Minibinder variants against a cyanobacterial TIGR03792 family protein

Target, a TIGR03792 family protein from Cyanobacteriota (possibly one domain of it): MVIEWLTFEMAPEHRERFIQADTEIWTAALSQYSGFVSKEIWIDPARENQVTAVIRWSTREAWKSIPGDALEPVAQRFNQALEFDYEMVESREFQVRRFPTTT

Starting design, an 83-residue minibinder: MEWRTAFGIEYAVARRGDRFLLAARLAEERAPRLLPWRGRENLDDVFREVRRRFFGGDNDRYKWTAVYQLRRRVERLARELAR

In silico complex, binder last:
């Protein structure tokens, strides 16, 4: 399992609209792929201008095999839906080394 | 020509008649890449090159979003210079 970890910055008054558009456009599109496991949105309560997206993929191959030309229209739709500037300030990948026991 | 920074890129836009120039570089680079277009052209070819040179690789797909946000800023600057 691989984690895609992204942090974005925007004006605080735009944060809820960013989260809504991300859910309606990006999460909706990515959830169609068999490698998609889950996605969470994390908020740091001390940083009103930040949104962190945490995406879980079953394998790195399943994640990285999604064609760029399939994702390009999703990115265009997402950015056209937003009428404000934002930045991506961090992009990280993690491999899950150990899973918690379910029992 | 005013330099700005976004997404780890330093960039500036200049106008000369009906031509525009995007100058862009990574913060560690000394010489910028120079990407010209005409005022009647869209920025698709320019930003295909920006993506290739500055955001290339197989990392995350949200980098496409960063490219589109930088494009919006460059388009806005070009409109301001055309006034």
């Amino acid at each position: 399992m691989v984690i895609e970890w992204l942090t974005f910055e925007m004006a605080p008054e735009h944060r809820e609209r960013f989260i809504q558009a991300d859910t309606e456009i990006w999460t909706a599109a990515l959830s169609q792929y068999s490698g998609f496991v889950s996605k969470e949105i994390w908020i740091d309560p001390a940083r009103e201008n930040q949104v962190t997206a945490v995406i879980r993929w079953s394998t790195r191959e399943a994640w990285k095999s999604i064609p760029g030309d399939a994702l390009e229209p999703v990115a265009q739709r997402f950015n056209q839906a937003l009428e404000f500037d934002y930045e991506m300030v961090e992009s990280r990948e993690f491999q899950v080394r150990r899973f918690p026991t379910t029992t | 020509m005013e330099w700005r920074t976004a997404f780890g890129i330093e960039y500036a836009v200049a106008r000369r008649g009906d031509r525009f120039l995007l100058a862009a570089r990574l913060a560690e680079e000394r010489a910028p890449r120079l990407l010209p277009w005409r005022g009647r052209e869209n920025l698709d070819d320019v930003f295909r090159e920006v993506r290739r040179r500055f955001f290339g690789g197989d990392n995350d797909r949200y980098k496409w979003t960063a490219v589109y946000q930088l494009r919006r800023r460059v388009e806005r600057l070009a409109r301001e210079l055309a006034r």

The site on the target spanned helices, strands and loops. It combined aromatic and aliphatic residues, including Phe8, Trp26, Leu30, Phe78 and Tyr86, with polar ones such as Glu4, Lys64, Asn79 and Asp85. All structures and binding outcomes here were predicted by computation, and none was measured.

Each mutant was built on and compared with the incumbent, the best design so far. The starting design, for which no reliable bound pose was found, was the first incumbent.

1. R76Y weakened the modelled interaction and was not kept. It replaced a charged arginine in binder helix 2 with an aromatic side chain. Neither design could be placed confidently on the target, so no contacts were available to explain the difference.

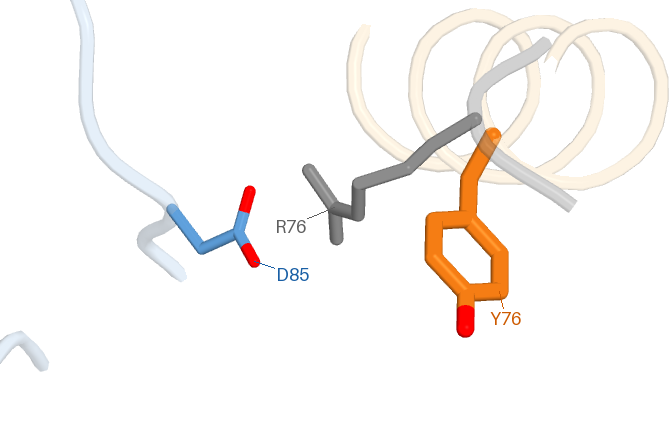
R76Y near target Asp85, with the old side chain in gray, the new one in orange and the target residue in blue. These views use one predicted model apiece and draw its polar contacts as dashes; only those that persist from model to model count as bonds in the text.

2. T65S, Y68E and Q69N together were predicted to improve binding, and this mutant became the incumbent. Binder helix 2, which carried all three, now had a defined position. Ser65 hydrogen-bonded to target Trp26, lay against Phe78 and made backbone hydrogen bonds with Asn79 and Tyr86. Glu68 rested on target Ala75, Gln76 and Asn79. Asn69 hydrogen-bonded to target Asn79 and the Phe84 backbone while touching Tyr86. Each new side chain was smaller, which may have let the helix settle closer, but no single mutation could be credited.

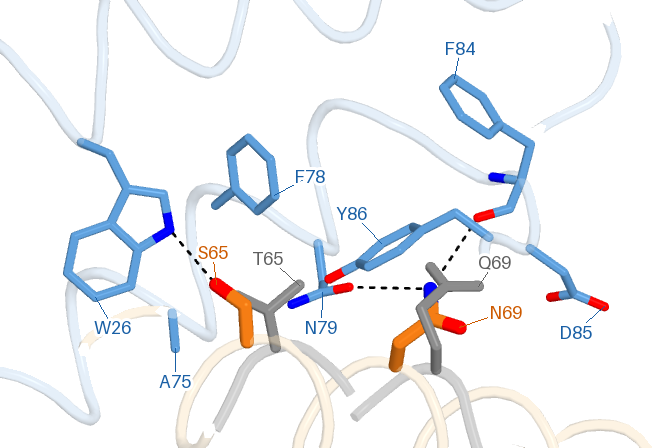
T65S and Q69N with target Trp26, Phe78, Asn79, Phe84 and Tyr86.

3. With N69I, R72M and R73Q, the modelled interaction became much weaker. In the incumbent's helix 2, Arg72 touched target Asn79, while Arg73 formed salt bridges with target Asp85 and Glu87 and bonded to the Tyr86 backbone. The mutant gave up both positive charges along with the Asn69 amide, and it had no dependable pose. Any of these losses could have contributed, and all three mutations were dropped.

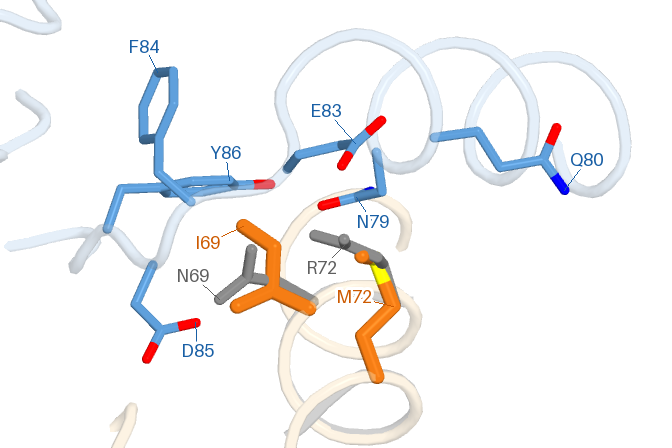
N69I and R72M laid onto the incumbent's pose, with target Asn79, Glu83, Phe84, Asp85 and Tyr86.

4. N69S was predicted to impair binding severely, leaving the incumbent in place. No trustworthy complex emerged. Serine can form hydrogen bonds, but its short hydroxyl probably could not link target Asn79 and the Phe84 backbone as the asparagine amide, with separate donor and acceptor groups, had done.

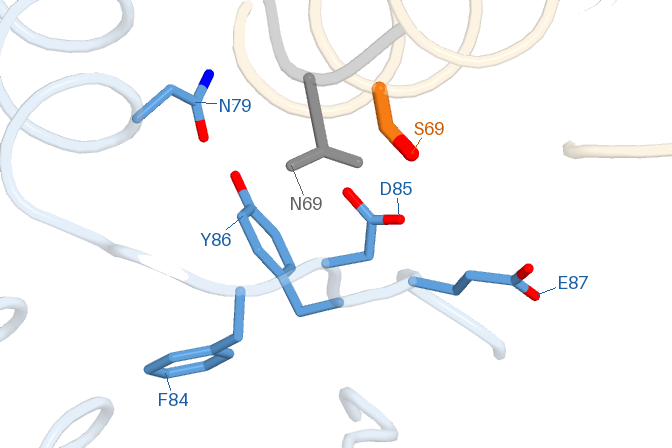
N69S with target Asn79, Phe84 and Tyr86.

5. S65K greatly weakened the modelled interaction and was discarded. Binder Ser65 had offered a neutral hydroxyl to target Trp26, next to Phe78, whereas the lysine mutant could not be positioned with confidence. A plausible cause was the cost of burying a positive charge among these aromatic rings.

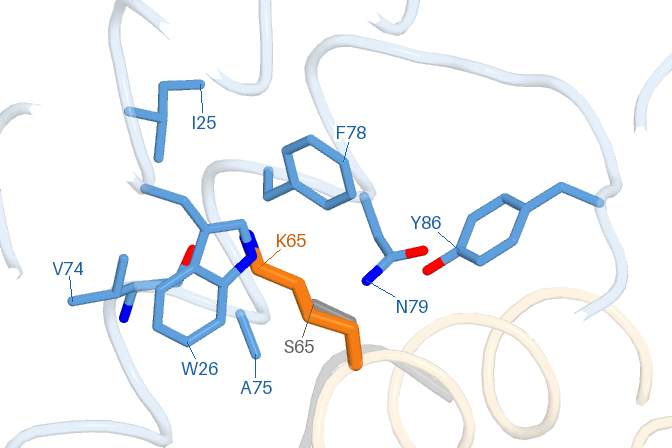
S65K superimposed on the incumbent's pose, with target Trp26, Phe78, Asn79 and Tyr86.

6. N69I on its own made the modelled interaction far weaker, and the incumbent stood. Isoleucine is close to asparagine in size, but its side chain cannot hydrogen-bond to target Asn79 or the Phe84 backbone. This mutation was enough to leave the pose unresolved without the arginine changes of mutant 3. Taken with N69S, it suggested that the position needed both polarity and suitable reach.

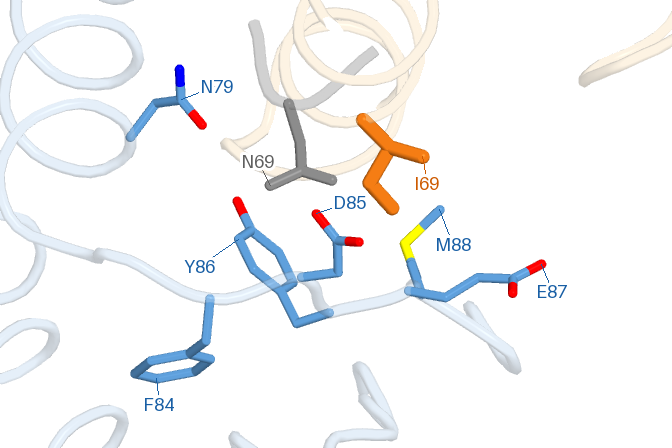
N69I with target Asn79, Phe84, Asp85 and Tyr86.

7. D60P impaired predicted binding and was not carried forward. Asp60, in a binder loop, had touched target Trp63 and formed a salt bridge with Lys64, although it sat near the like charge of Glu4. Proline traded these for contact with target Leu71. Binder Asp58 gained a salt bridge to target Arg60 and a backbone hydrogen bond with Lys64, but also approached the negative Glu93. The new contacts apparently did not repay the loss of the aspartate or the constraint that proline puts on a loop.

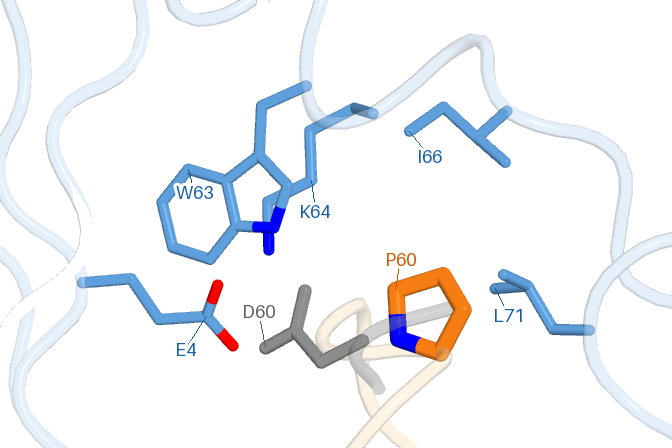
D60P with target Glu4, Trp63, Lys64 and Leu71.

8. R76W caused a large drop in predicted binding, so the arginine stayed. In the incumbent, Arg76 formed a salt bridge with target Asp85. Tryptophan could not supply that charge, and the mutant lacked a reliable pose. Both aromatic replacements had now fared worse than arginine, consistent with a preference for a cation beside this acidic target loop.

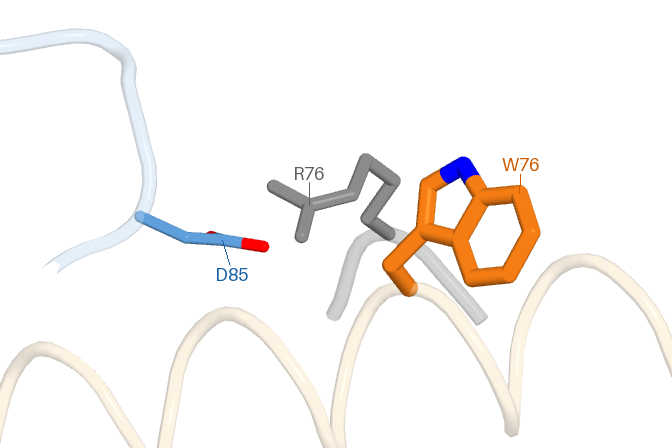
R76W with target Asp85.

9. Y62F with R72K gave a weaker modelled interaction, and neither was kept. In binder helix 2, Phe62 lay against target Leu6 and Phe8 just as the tyrosine had. Lys72 hydrogen-bonded to the backbone of target Asn79 and Leu82, where arginine had simply rested on Asn79. Meanwhile, binder Asn69 lost its bond to the target Phe84 backbone. That loss may have outweighed the gains, though it could not be traced to either mutation.

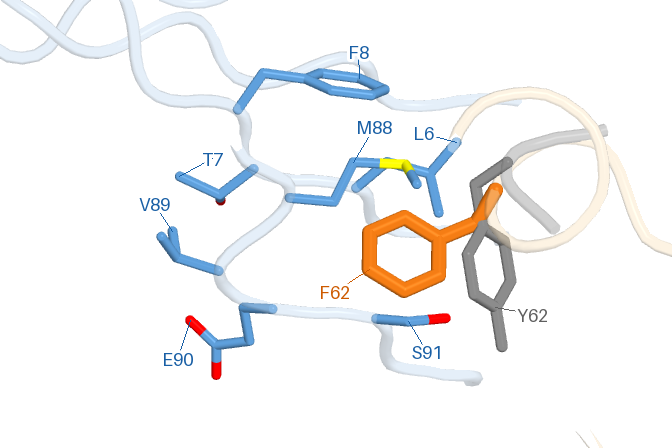
Y62F with target Leu6, Phe8 and Met88.

10. S65Y strengthened the modelled interaction, making this mutant the new incumbent. Tyrosine gave up the serine's hydrogen bond to target Trp26, but its ring nestled among Phe8, Phe18, Trp26, Phe78, Tyr86 and Met88, and it hydrogen-bonded to Asp22. Binder Arg61 gained a salt bridge with target Glu4 and contact with Trp57, and no longer sat near the like charge of Lys39. Binder Trp64 also reached target Trp26. Position 65 evidently had room for a large residue, so the earlier lysine result more likely reflected chemistry than size.

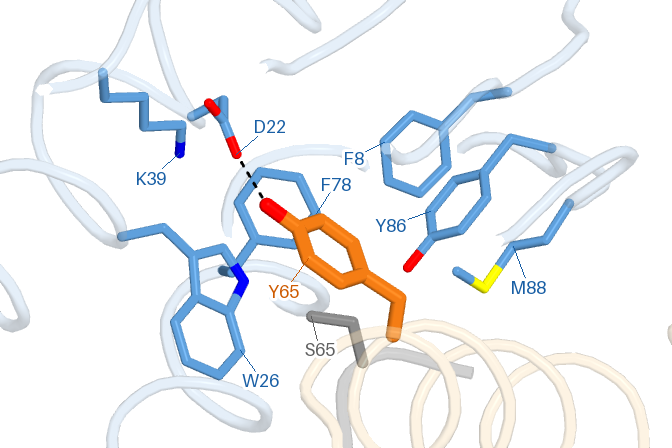
S65Y with target Phe8, Asp22, Trp26, Phe78, Tyr86 and Met88.

11. A6S, R61A and R72W were predicted to impair binding greatly, and the incumbent held. Ala61 made a backbone hydrogen bond with target Glu4 but lost the arginine's salt bridge and its contacts with Trp26, Leu30 and Trp57. Ser6, in binder strand 1, bonded to target Glu87, and Trp72 lay along target Glu83, Phe84 and Asp85, each replacing a residue that had only grazed the surface. Binder Phe7 lost its contact with target Tyr86 and its backbone bond to Glu87. The losses at positions 7 and 61 may have dominated, but the mutations were not tested separately.

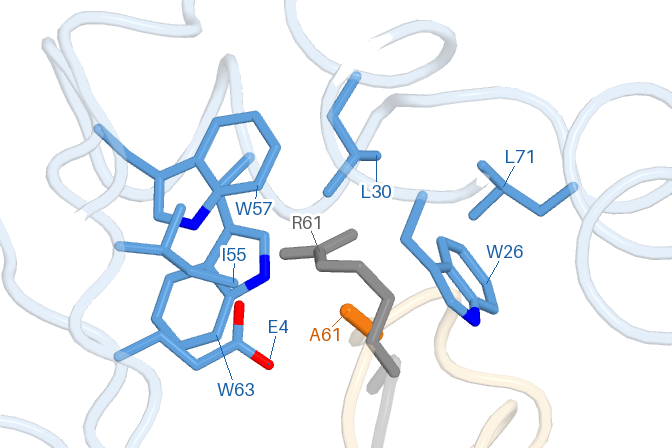
R61A with target Glu4, Trp26, Leu30 and Trp57.

12. D60Y, W64R and Y65W left the modelled interaction much weaker and were discarded. Binder Trp64 had covered target Trp26, Gly68, Leu71, Glu72 and Ala75, and Tyr65 had filled the aromatic pocket. The mutant had no credible pose, despite removing the like-charge pairing of binder Asp60 with target Glu4. Arginine may have suited the largely nonpolar patch poorly, or either new ring may have fitted badly.

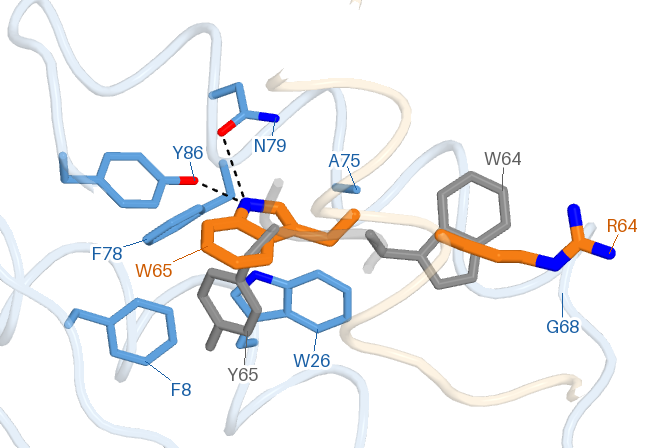
Y65W and W64R with target Phe8, Trp26, Gly68, Ala75, Phe78 and Tyr86.

13. Predicted binding fell sharply with A6T and R72F, so the incumbent was unchanged. Binder Ala6 had only brushed target Glu87, and Arg72 had made marginal contact with target Asn79 and Glu83. Such light contacts did not explain why the mutant could no longer be placed reliably.

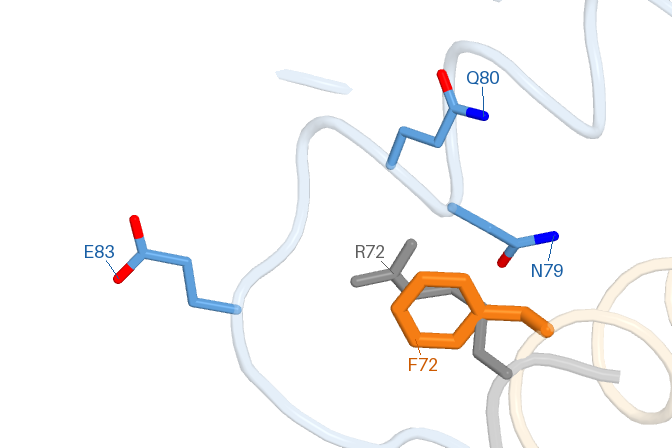
R72F with target Asn79, Gln80 and Glu83.

14. R61H and Y65S made the modelled interaction much stronger, and the mutant took over as incumbent. His61, in binder helix 2, stayed against target Trp26 and Leu30 without the arginine's Glu4 salt bridge or Trp57 contact. Ser65 recovered its hydrogen bond to target Trp26. Binder Asp58 gained a salt bridge with target Lys64, Asp60 a hydrogen bond to target Trp63, and Tyr62 contact with target Phe8. Binder Trp64 lost touch with target Trp26 and Ala75, while Glu68 was relieved of the nearby like charge of target Glu72. Because this design differed from mutant 2 only by R61H, histidine accounted for the gain over that design, perhaps because its compact ring let the neighbouring loop seat better. His61 was not tested alongside Tyr65.

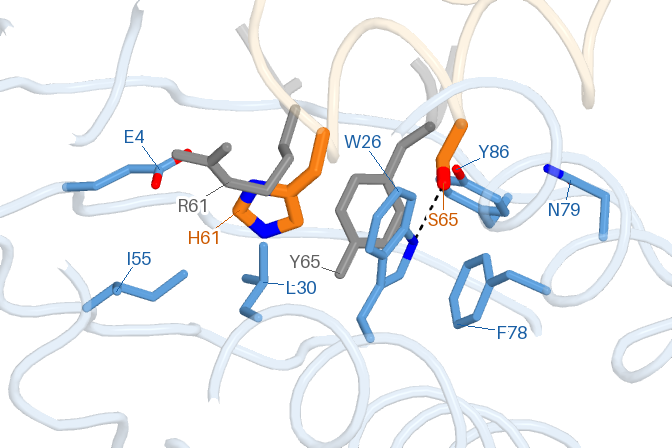
Y65S and R61H with target Glu4, Trp26, Leu30, Phe78, Asn79 and Tyr86.

15. N59W combined with N69R was predicted to weaken binding greatly, and both were dropped. Binder Asn59 had hydrogen-bonded from its loop to the backbone of target Lys64 and Ile66, while Asn69 had bonded to target Asn79 and the Phe84 backbone. With bulky residues replacing both amides, the pose became uncertain. The result fitted the earlier sensitivity of position 69, although either mutation could have been responsible.

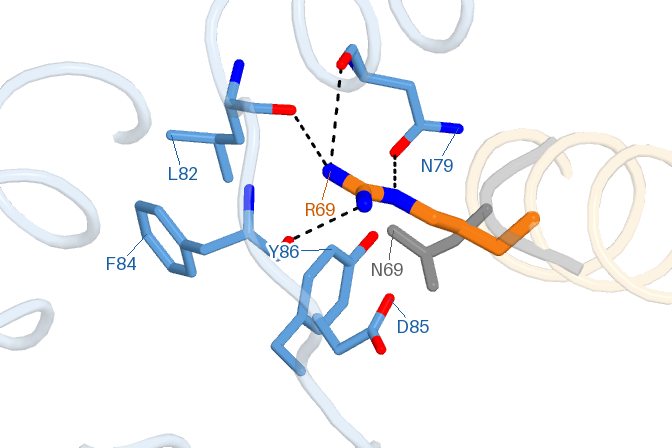
N69R with target Asn79, Phe84, Asp85 and Tyr86.

16. N59P produced a far weaker modelled interaction and was not kept. Proline, which has no hydrogen-bond donor, lost the bonds to the target Lys64 and Ile66 backbone and merely skimmed Leu71. Binder Asp60 took over the salt bridge to target Lys64 from Asp58 but lost its bond to Trp63. Binder His61 gained a bond to target Glu4 and contact with Leu71, while Tyr62 lost contact with target Ala53. The asparagine appeared to anchor the loop in a way these rearrangements could not replace.

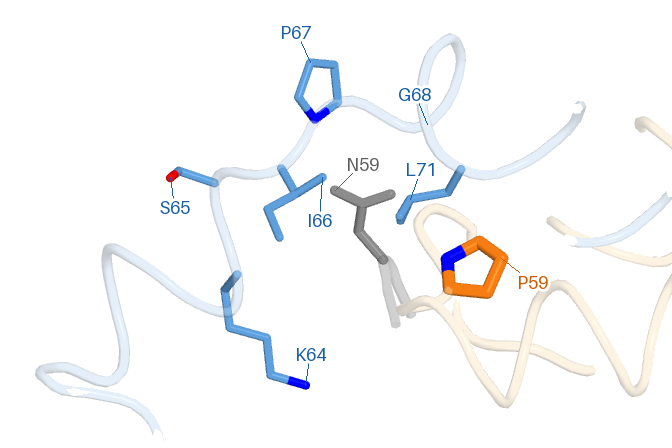
N59P with target Lys64, Ile66 and Leu71.

The best design overall was mutant 14, which carried R61H, T65S, Y68E and Q69N. It had a confidently modelled interface and was predicted to bind far better than the starting design.

Final sequence: MEWRTAFGIEYAVARRGDRFLLAARLAEERAPRLLPWRGRENLDDVFREVRRRFFGGDNDHYKWSAVENLRRRVERLARELAR

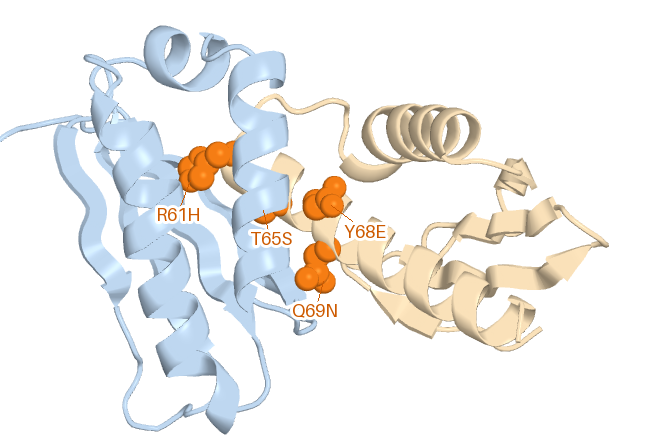
The final complex, with the target in pale blue, the binder in pale orange and the side chains that differ from the start as orange spheres.

Against this target, the predictions favored a helix carrying compact polar residues: histidine at binder position 61 against target Trp26 and Leu30, serine at 65 bonded to target Trp26, and asparagine at 69 linking target Asn79 with the Phe84 backbone. Tyrosine at 65 was preferred to serine when Arg61 was present. Aromatic residues surrounded this core, with binder Phe7 on target Tyr86 and Met88, Tyr62 on target Leu6 and Phe8, and Trp64 on target Leu71.

At the edges, the favored design matched charges, setting binder Arg73 and Arg76 against the acidic patch around target Asp85, and binder Asp58 against target Lys64. Binder Asn59 and Asp60 tied the loop to the target backbone and Trp63. The predictions disfavored proline at binder positions 59 and 60, lysine at 65, aromatic residues at 76 and every replacement tried for Asn69.